# Fitting a minibinder to UPF0235 protein GH146_00215

How does a binder grip a surface where exposed backbone, hydrophobic side chains and charges lie side by side? Covering one kind of group means taking water from its neighbors too. That is the problem the strands and loops of UPF0235 protein GH146_00215 pose for our 92-residue minibinder.

Target: MRLQETAQGVVLDVYVKPNSKEFRLELDEGELVVLCREAPVKGKVNKELLKKFSRLFGRKVELVSGFTSRQKKFLISDIEVDEVNRILASASNTR

Starting binder: MSEENAERIRELARLLKEQRRLEKLLDEAFERADKELADEILDMLRGVNSRLERAASEIAEMLGDEEFEEFDAHSDEEFEEFIKRLIERAEQ

Here is the predicted structure of the unmutated complex.
Amino acid sequence: MRLQETAQGVVLDVYVKPNSKEFRLELDEGELVVLCREAPVKGKVNKELLKKFSRLFGRKVELVSGFTSRQKKFLISDIEVDEVNRILASASNTR
Amino acid sequence: MSEENAERIRELARLLKEQRRLEKLLDEAFERADKELADEILDMLRGVNSRLERAASEIAEMLGDEEFEEFDAHSDEEFEEFIKRLIERAEQ
């Protein structure tokens, strides 16, 4: 799983699977896979991810790259890598 | 007229390529642990992303909301086909 510490926060790499039955986080051999309910049109996947990640981490979240790609990077502001790791481990162990 | 529409779509494509280029440089900065460079690249990406959102909005307005869809989780193959179709529609 790719977590990169910066002065602005943590950059998180994700692989997105759209059109899923439910929103879910999976850690697969250290890679974060995000199942999104929205269809990948009209920015709906990006909006869903920003909303869900902001709620999950309790921080401002920005899309850094992957505007049209399943492989995306997000910046989670004002947080440390250890906290991100802890939150992701807890969230991915629940269904 | 159709040339103008096609140019707007080409501008979107250029911005997406620039985002990918900056993403690669960001990855390289991370590999070197060059936090100052990484922060500069993040700021550049924020600017590119703002322009991407405007470009997508202009194309939607130009083609009408019902005729334009922006994909936000493409495979590479889906993205290339999407851009090809948009250019063809703009040149009708």

All structures and binding effects here are computed, not measured. Each mutant is made from the working design, the best so far. Substituted residues belong to the binder, and the residues they touch belong to the target.

## p.Gln19Trp, p.Asp27Glu, p.Asp72Leu, p.Ser75Asp

In helix 1, Gln19 hydrogen-bonds to the Gly66 and Phe67 backbone, and Asp27 pairs with Lys73. In the binder's loop, Asp72 bonds to backbone around Gly43, and Ser75 grazes Arg70. How does this mutant compare?

Binding is predicted to be impaired. The pose shifts: Trp19 loses the backbone bonds, Leu72 rests on Thr68, and Glu27 keeps the salt bridge. Lost hydrogen bonding is a plausible cause.

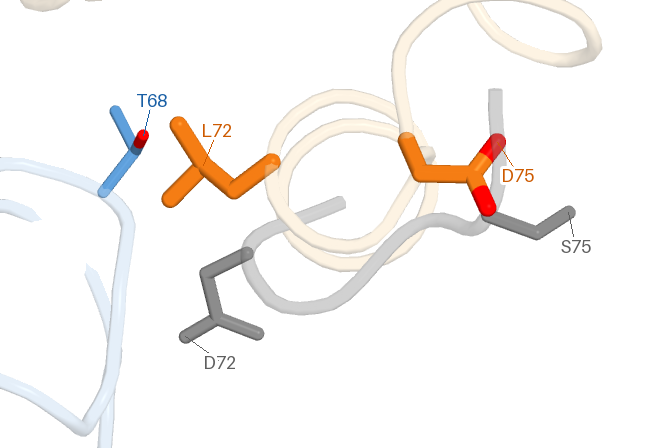
p.Asp72Leu and p.Ser75Asp near target Thr68, with the old binder laid onto the new pose, old side chains gray, new ones orange and target residues blue. Throughout, dashed lines are the polar contacts of just the one model drawn; a bond that most other predictions lack is treated as absent in the text.

## p.Asp43Ala

Asp43, in helix 2, hydrogen-bonds to Gln8. Does trimming it to alanine gain or lose affinity?

Probably neither; predicted affinity holds. Ala43 makes no lasting contact, so that bond seems dispensable. The working design stays.

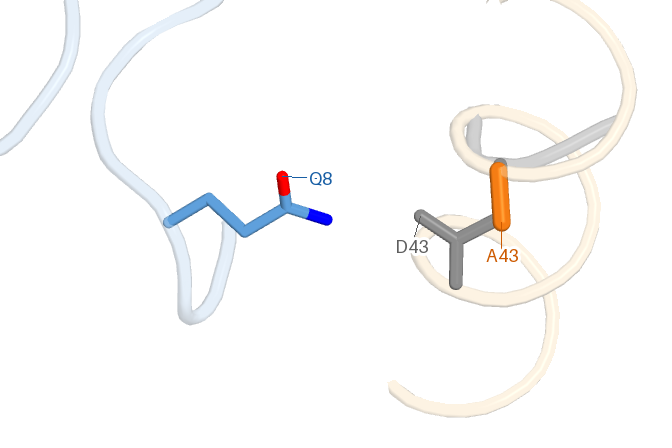
p.Asp43Ala beside target Gln8.

## p.Glu53His

Glu53, in helix 2, only brushes Phe67. Does histidine make a stronger partner?

No, an equivalent one in the prediction, and we keep glutamate. His53 is just as peripheral, which may explain the tie.

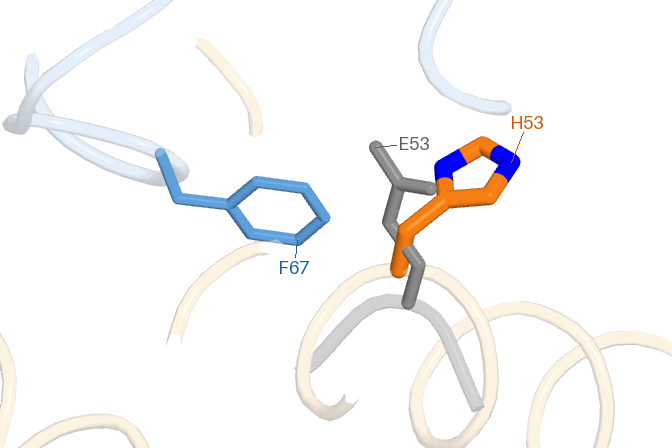
p.Glu53His beside target Phe67.

## p.Leu16Asn, p.Gln19Phe, p.Leu45Val, p.Glu53Pro

Leu16 in helix 1 rests on Thr68, Gln19 bonds to backbone, and Leu45 and Glu53 graze Val64 and Phe67. What should we expect?

Modelled binding suffers. Phe19 and Val45 both meet Val64, but Asn16 hardly reaches Thr68 and Pro53 loses touch. Packing apparently cannot replace glutamine's hydrogen bonds, though proline may also strain helix 2.

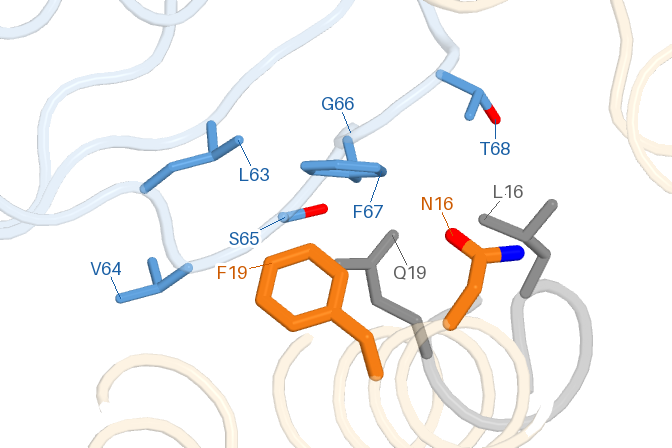
p.Gln19Phe and p.Leu16Asn along target Leu63 through Thr68.

## p.Gln19Phe, p.Leu26Ala, p.Leu42Ile, p.Glu70Lys

Gln19 holds the Gly66 and Phe67 backbone, while Leu42 in helix 2 covers Thr6, Val11 and Val64. Leu26 skims Val64, and Glu70 skims Pro40. Does affinity rise or fall?

It is predicted to fall sharply. Phe19 packs without hydrogen bonding, Ile42 keeps only Thr6, and Ala26 and Lys70 disengage. Thinner hydrophobic coverage may compound the missing bonds.

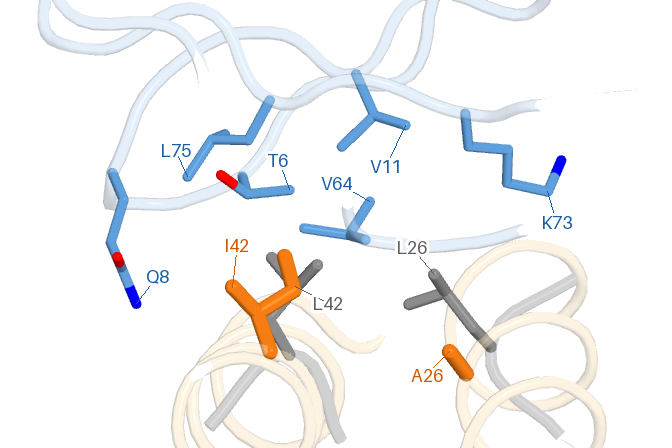
p.Leu42Ile and p.Leu26Ala near target Thr6, Val11 and Val64.

## p.Glu23Gly, p.Asp39Phe, p.Leu45Glu, p.Phe79Leu

Glu23 bonds to Ser65 and leans on Lys73. Asp39 meets Ala7, Leu45 grazes Val64, and Phe79 in helix 3 touches Thr68. Is this mutant a stronger partner?

No, a far weaker one, as computed. Gly23 and Leu79 lose contact, Phe39 lies on Gln8, and Glu45 brings charge near Val64. Glycine may also loosen helix 1, but we cannot separate these costs.

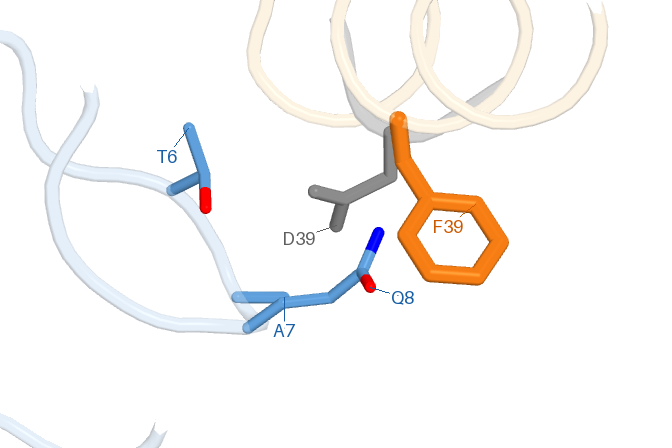
p.Asp39Phe beside target Thr6, Ala7 and Gln8.

## p.Asp27Glu

Asp27 forms a salt bridge with Lys73. What does a longer acid do?

Predicted binding is comparable, so aspartate stays. Glu27 reaches Arg2 as well as Lys73, but approaches the target's Asp13, and repulsion may cancel the benefit.

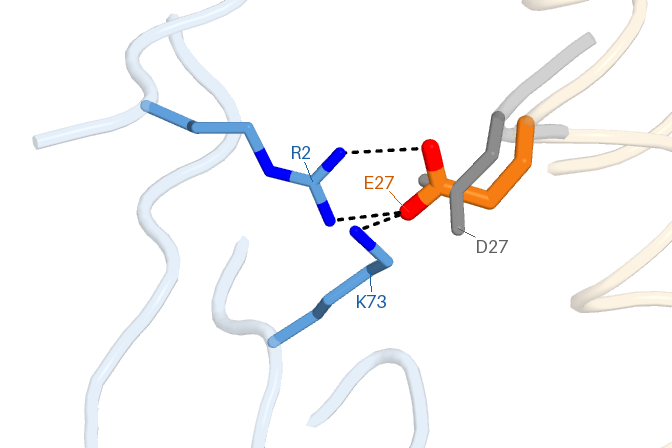
p.Asp27Glu with target Arg2 and Lys73.

## p.Gln19Glu

Gln19 lies against Ser65 and bonds to the Gly66 and Phe67 backbone. Does its charged counterpart gain or lose affinity?

It is predicted to gain, and this becomes the working design. Glu19 keeps the same contacts, while the binder's Leu45 settles onto Val64. A carboxylate plausibly accepts stronger hydrogen bonds from backbone NH groups than an amide does.

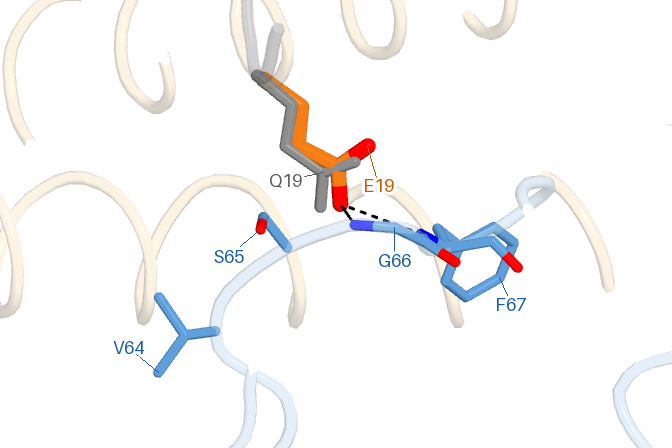
p.Gln19Glu along target Val64 through Phe67.

## p.Glu19Met

Glu19 now holds that backbone. Would flexible, nonpolar methionine give a stronger partner?

No, a weaker one is predicted. Met19 merely brushes Phe67 and Thr68, the pose shifts, and the binder's Leu16 leaves Thr68. The hydrogen bonds seem to position helix 1.

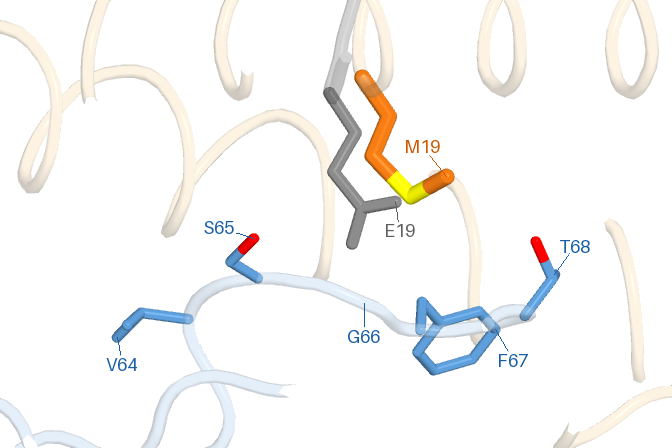
p.Glu19Met along target Val64 through Thr68.

## p.Phe30Met, p.Asp39Glu, p.Phe71Val, p.Asp72Asn

In the current model, Phe30 covers Gln4, Thr6 and Val11, Asp39 bonds through its backbone to Gln8, and Phe71 pairs backbones with Thr68. Asp72 now touches Tyr15 and Arg70. How does this mutant compare?

Binding is predicted to improve, and all four substitutions carry forward. Met30 retains Gln4 and Val11, Glu39 bonds to Gln8 and the Ala7 backbone, and Val71 makes only glancing contacts. Asn72 nestles against Val16 and Val45 and bonds to Lys72. It also bonds to Thr68, as do the binder's Ala73 and His74. A better-seated loop may help, though no substitution earns sole credit.

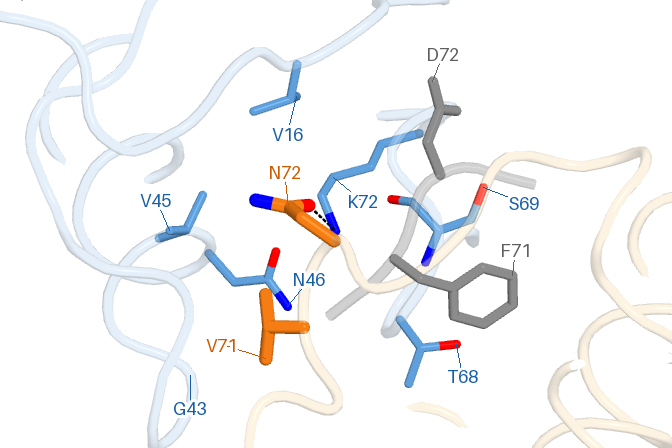
p.Asp72Asn and p.Phe71Val near target Val16, Val45, Thr68 and Lys72, with the old binder laid onto the new pose.

## p.Met30Phe, p.Asp43Ser, p.Glu67Asp, p.Asp76Pro

Met30 touches Gln4 and Val11, Asp43 bonds to Gln8, Glu67 has no steady partner, and Asp76 in helix 3 bonds to Ser69. Is affinity gained or lost?

A loss is expected. Phe30 regains Thr6 and Asp67 finds Val41, but Ser43 and Pro76 disengage, and the binder's Ala73 and His74 release Thr68. Since alanine at 43 is tolerated, the disturbed loop is a likelier cause than serine.

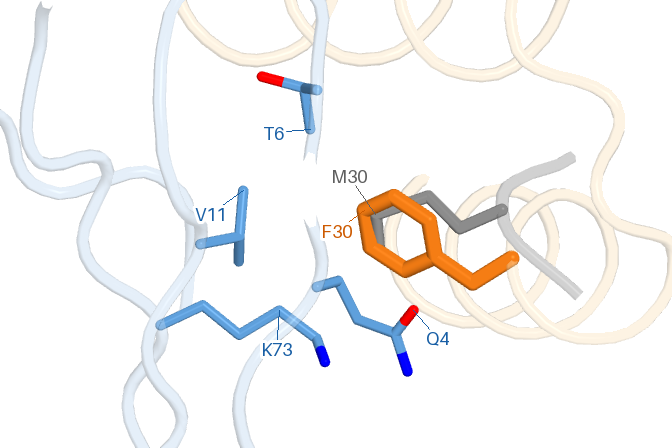
p.Met30Phe among target Gln4, Thr6, Val11 and Lys73.

## p.Glu19Lys, p.Leu42Phe, p.Glu53Arg, p.Glu67Phe

Glu19 bonds to backbone, Leu42 fits against Thr6, Gln8 and Val64, Glu53 now rests on the target's Phe67, and the binder's Glu67 is free. Do we get a stronger partner?

No, a much weaker one is predicted. No reliable pose emerges, so contacts cannot tell us why. Charge reversal at 19 and crowding at 42 are reasonable suspects.

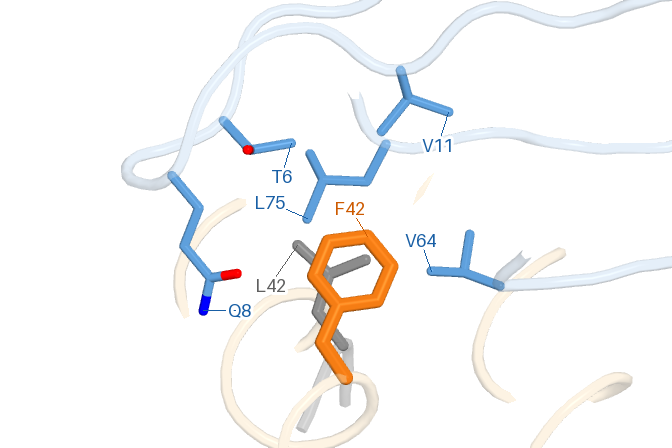
p.Leu42Phe with target Thr6, Gln8, Val11, Val64 and Leu75.

## p.Glu23Asp, p.Glu39Gln, p.Asn49Leu, p.Val71Leu

Glu23 bonds to Ser65, Glu39 to Ala7 and Gln8, and Asn49 in helix 2 to the Leu63 and Val64 backbone. Val71 brushes Thr68, among others. What happens to binding?

It is computed to be severely impaired. Asp23 and Gln39 still make hydrogen bonds, but Leu49 only packs, Leu71 loses touch, and the pose moves. Covering strand backbone without satisfying it is probably costly.

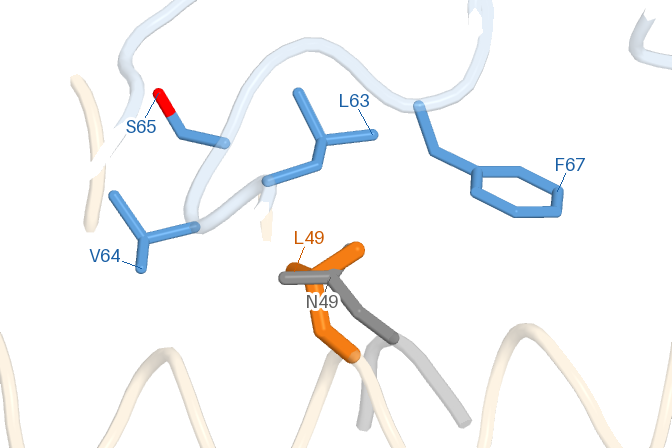
p.Asn49Leu against target Leu63, Val64, Ser65 and Phe67.

## p.Glu70Gly

Glu70, in the loop, only skims Pro40, Phe67 and Thr68. Does glycine raise or lower affinity?

Predicted affinity drops. Gly70 still skims Pro40 and Thr68, yet the binder's Ala73 and His74 lose their bonds to Thr68. Added flexibility may unsettle these neighbors.

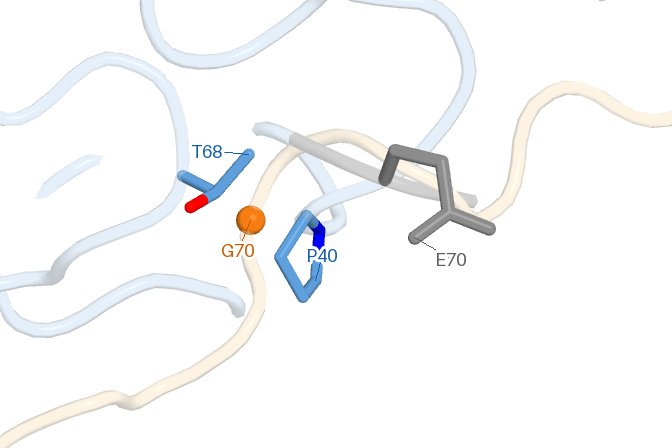
p.Glu70Gly near target Pro40 and Thr68, with the old binder laid onto the new pose.

## p.Leu16Met, p.Glu23Ile, p.Leu52Val, p.Glu69Phe

Leu16 meets Thr68, Glu23 bonds to Ser65, Leu52 lies on Phe67, and Glu69 on Val41. Does the target get a stronger partner?

No, a far weaker one in the model. Ile23 touches Ser65 without bonding, the other replacements hardly reach the target, and the pose shifts. The binder's Glu19 and Asn49 lose some backbone bonding, suggesting that the damage spreads.

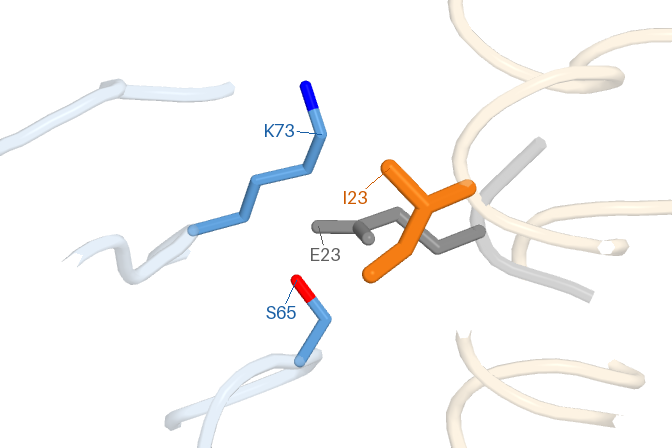
p.Glu23Ile beside target Ser65 and Lys73.

## p.Glu39Ser, p.Asn49Met, p.Val71Ile, p.Asp76Asn

Glu39 engages Ala7 and Gln8, Asn49 the Leu63 and Val64 backbone, and Asp76 Ser69 and Gln71, while Val71 grazes Thr68. How does this mutant fare?

Binding is expected to weaken. Ser39 keeps Gln8, Ile71 stays marginal, and Asn76 detaches. Met49, like leucine, packs without hydrogen bonding, which again suggests that this strand needs a polar partner.

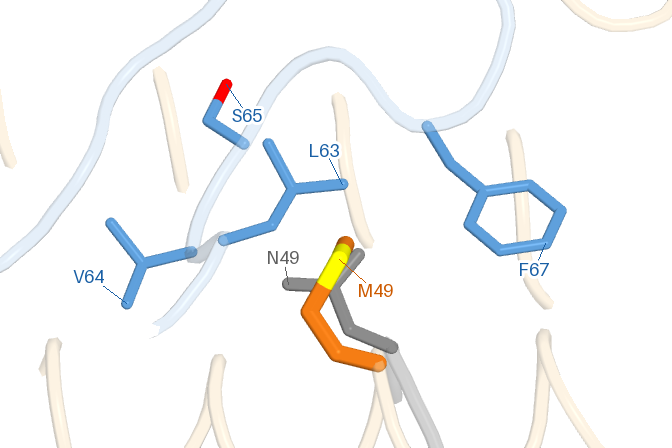
p.Asn49Met against target Leu63, Val64, Ser65 and Phe67.

## p.Leu16Lys, p.Leu26Met, p.Ala56Gln, p.Glu69Pro

Leu16 rests on Thr68, Ala56 on Phe67 and Glu69 on Val41, while Leu26 brushes Val64 and Lys73. Which way does affinity move?

Steeply down, by prediction. Lys16 bonds to Thr68, Gln56 keeps Phe67, Met26 stays peripheral, and Pro69 loses Val41 as the pose shifts. Proline may distort the loop, but the contacts single out no cause.

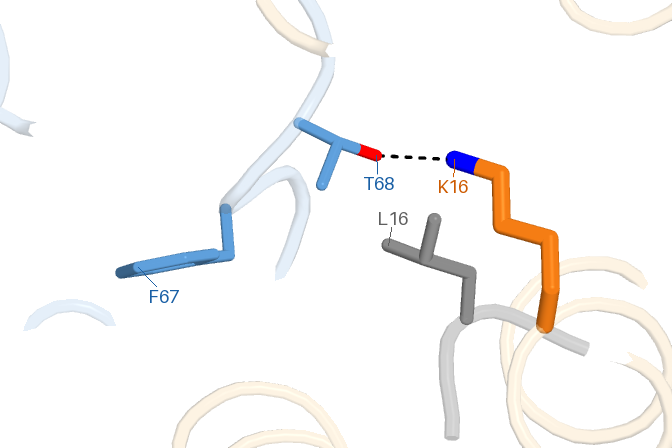
p.Leu16Lys beside target Phe67 and Thr68.

## What does this target want?

The best design overall carries p.Gln19Glu, p.Phe30Met, p.Asp39Glu, p.Phe71Val and p.Asp72Asn. It is predicted to bind better than the start, with a confidently modelled interface.

Final binder: MSEENAERIRELARLLKEERRLEKLLDEAMERADKELAEEILDMLRGVNSRLERAASEIAEMLGDEEFEEVNAHSDEEFEEFIKRLIERAEQ

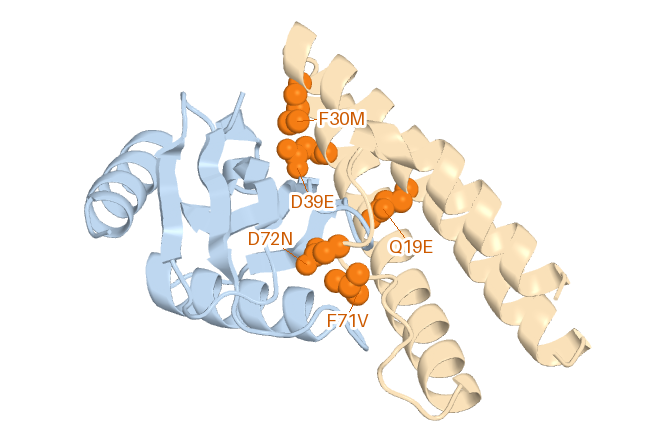
The final complex, with the target pale blue, the binder pale orange and side chains that differ from the start as orange spheres.

The predictions chiefly favor polar partners for the target's stretch from Leu63 to Phe67. Glutamate at binder position 19 has the clearest support, from single substitutions. Combined substitutions also point to Glu23 against Ser65 and Asn49 against the strand backbone.

Around these bonds, they favor keeping leucines at binder positions 16, 42 and 52, against Thr68, Val64 and Phe67 respectively. Either acid serves at 27, opposite Lys73, while 43 tolerates alanine and 53 histidine. The favored design also sets Glu39 against Ala7 and Gln8, and Asn72, Ala73, His74 and Asp76 along the target's Thr68 through Lys72.

The predictions argue against trading hydrogen bonds for hydrophobic bulk at 19, 23 or 49, and against glycine or proline in and beside the binder's loop, even where the original side chain scarcely meets the target.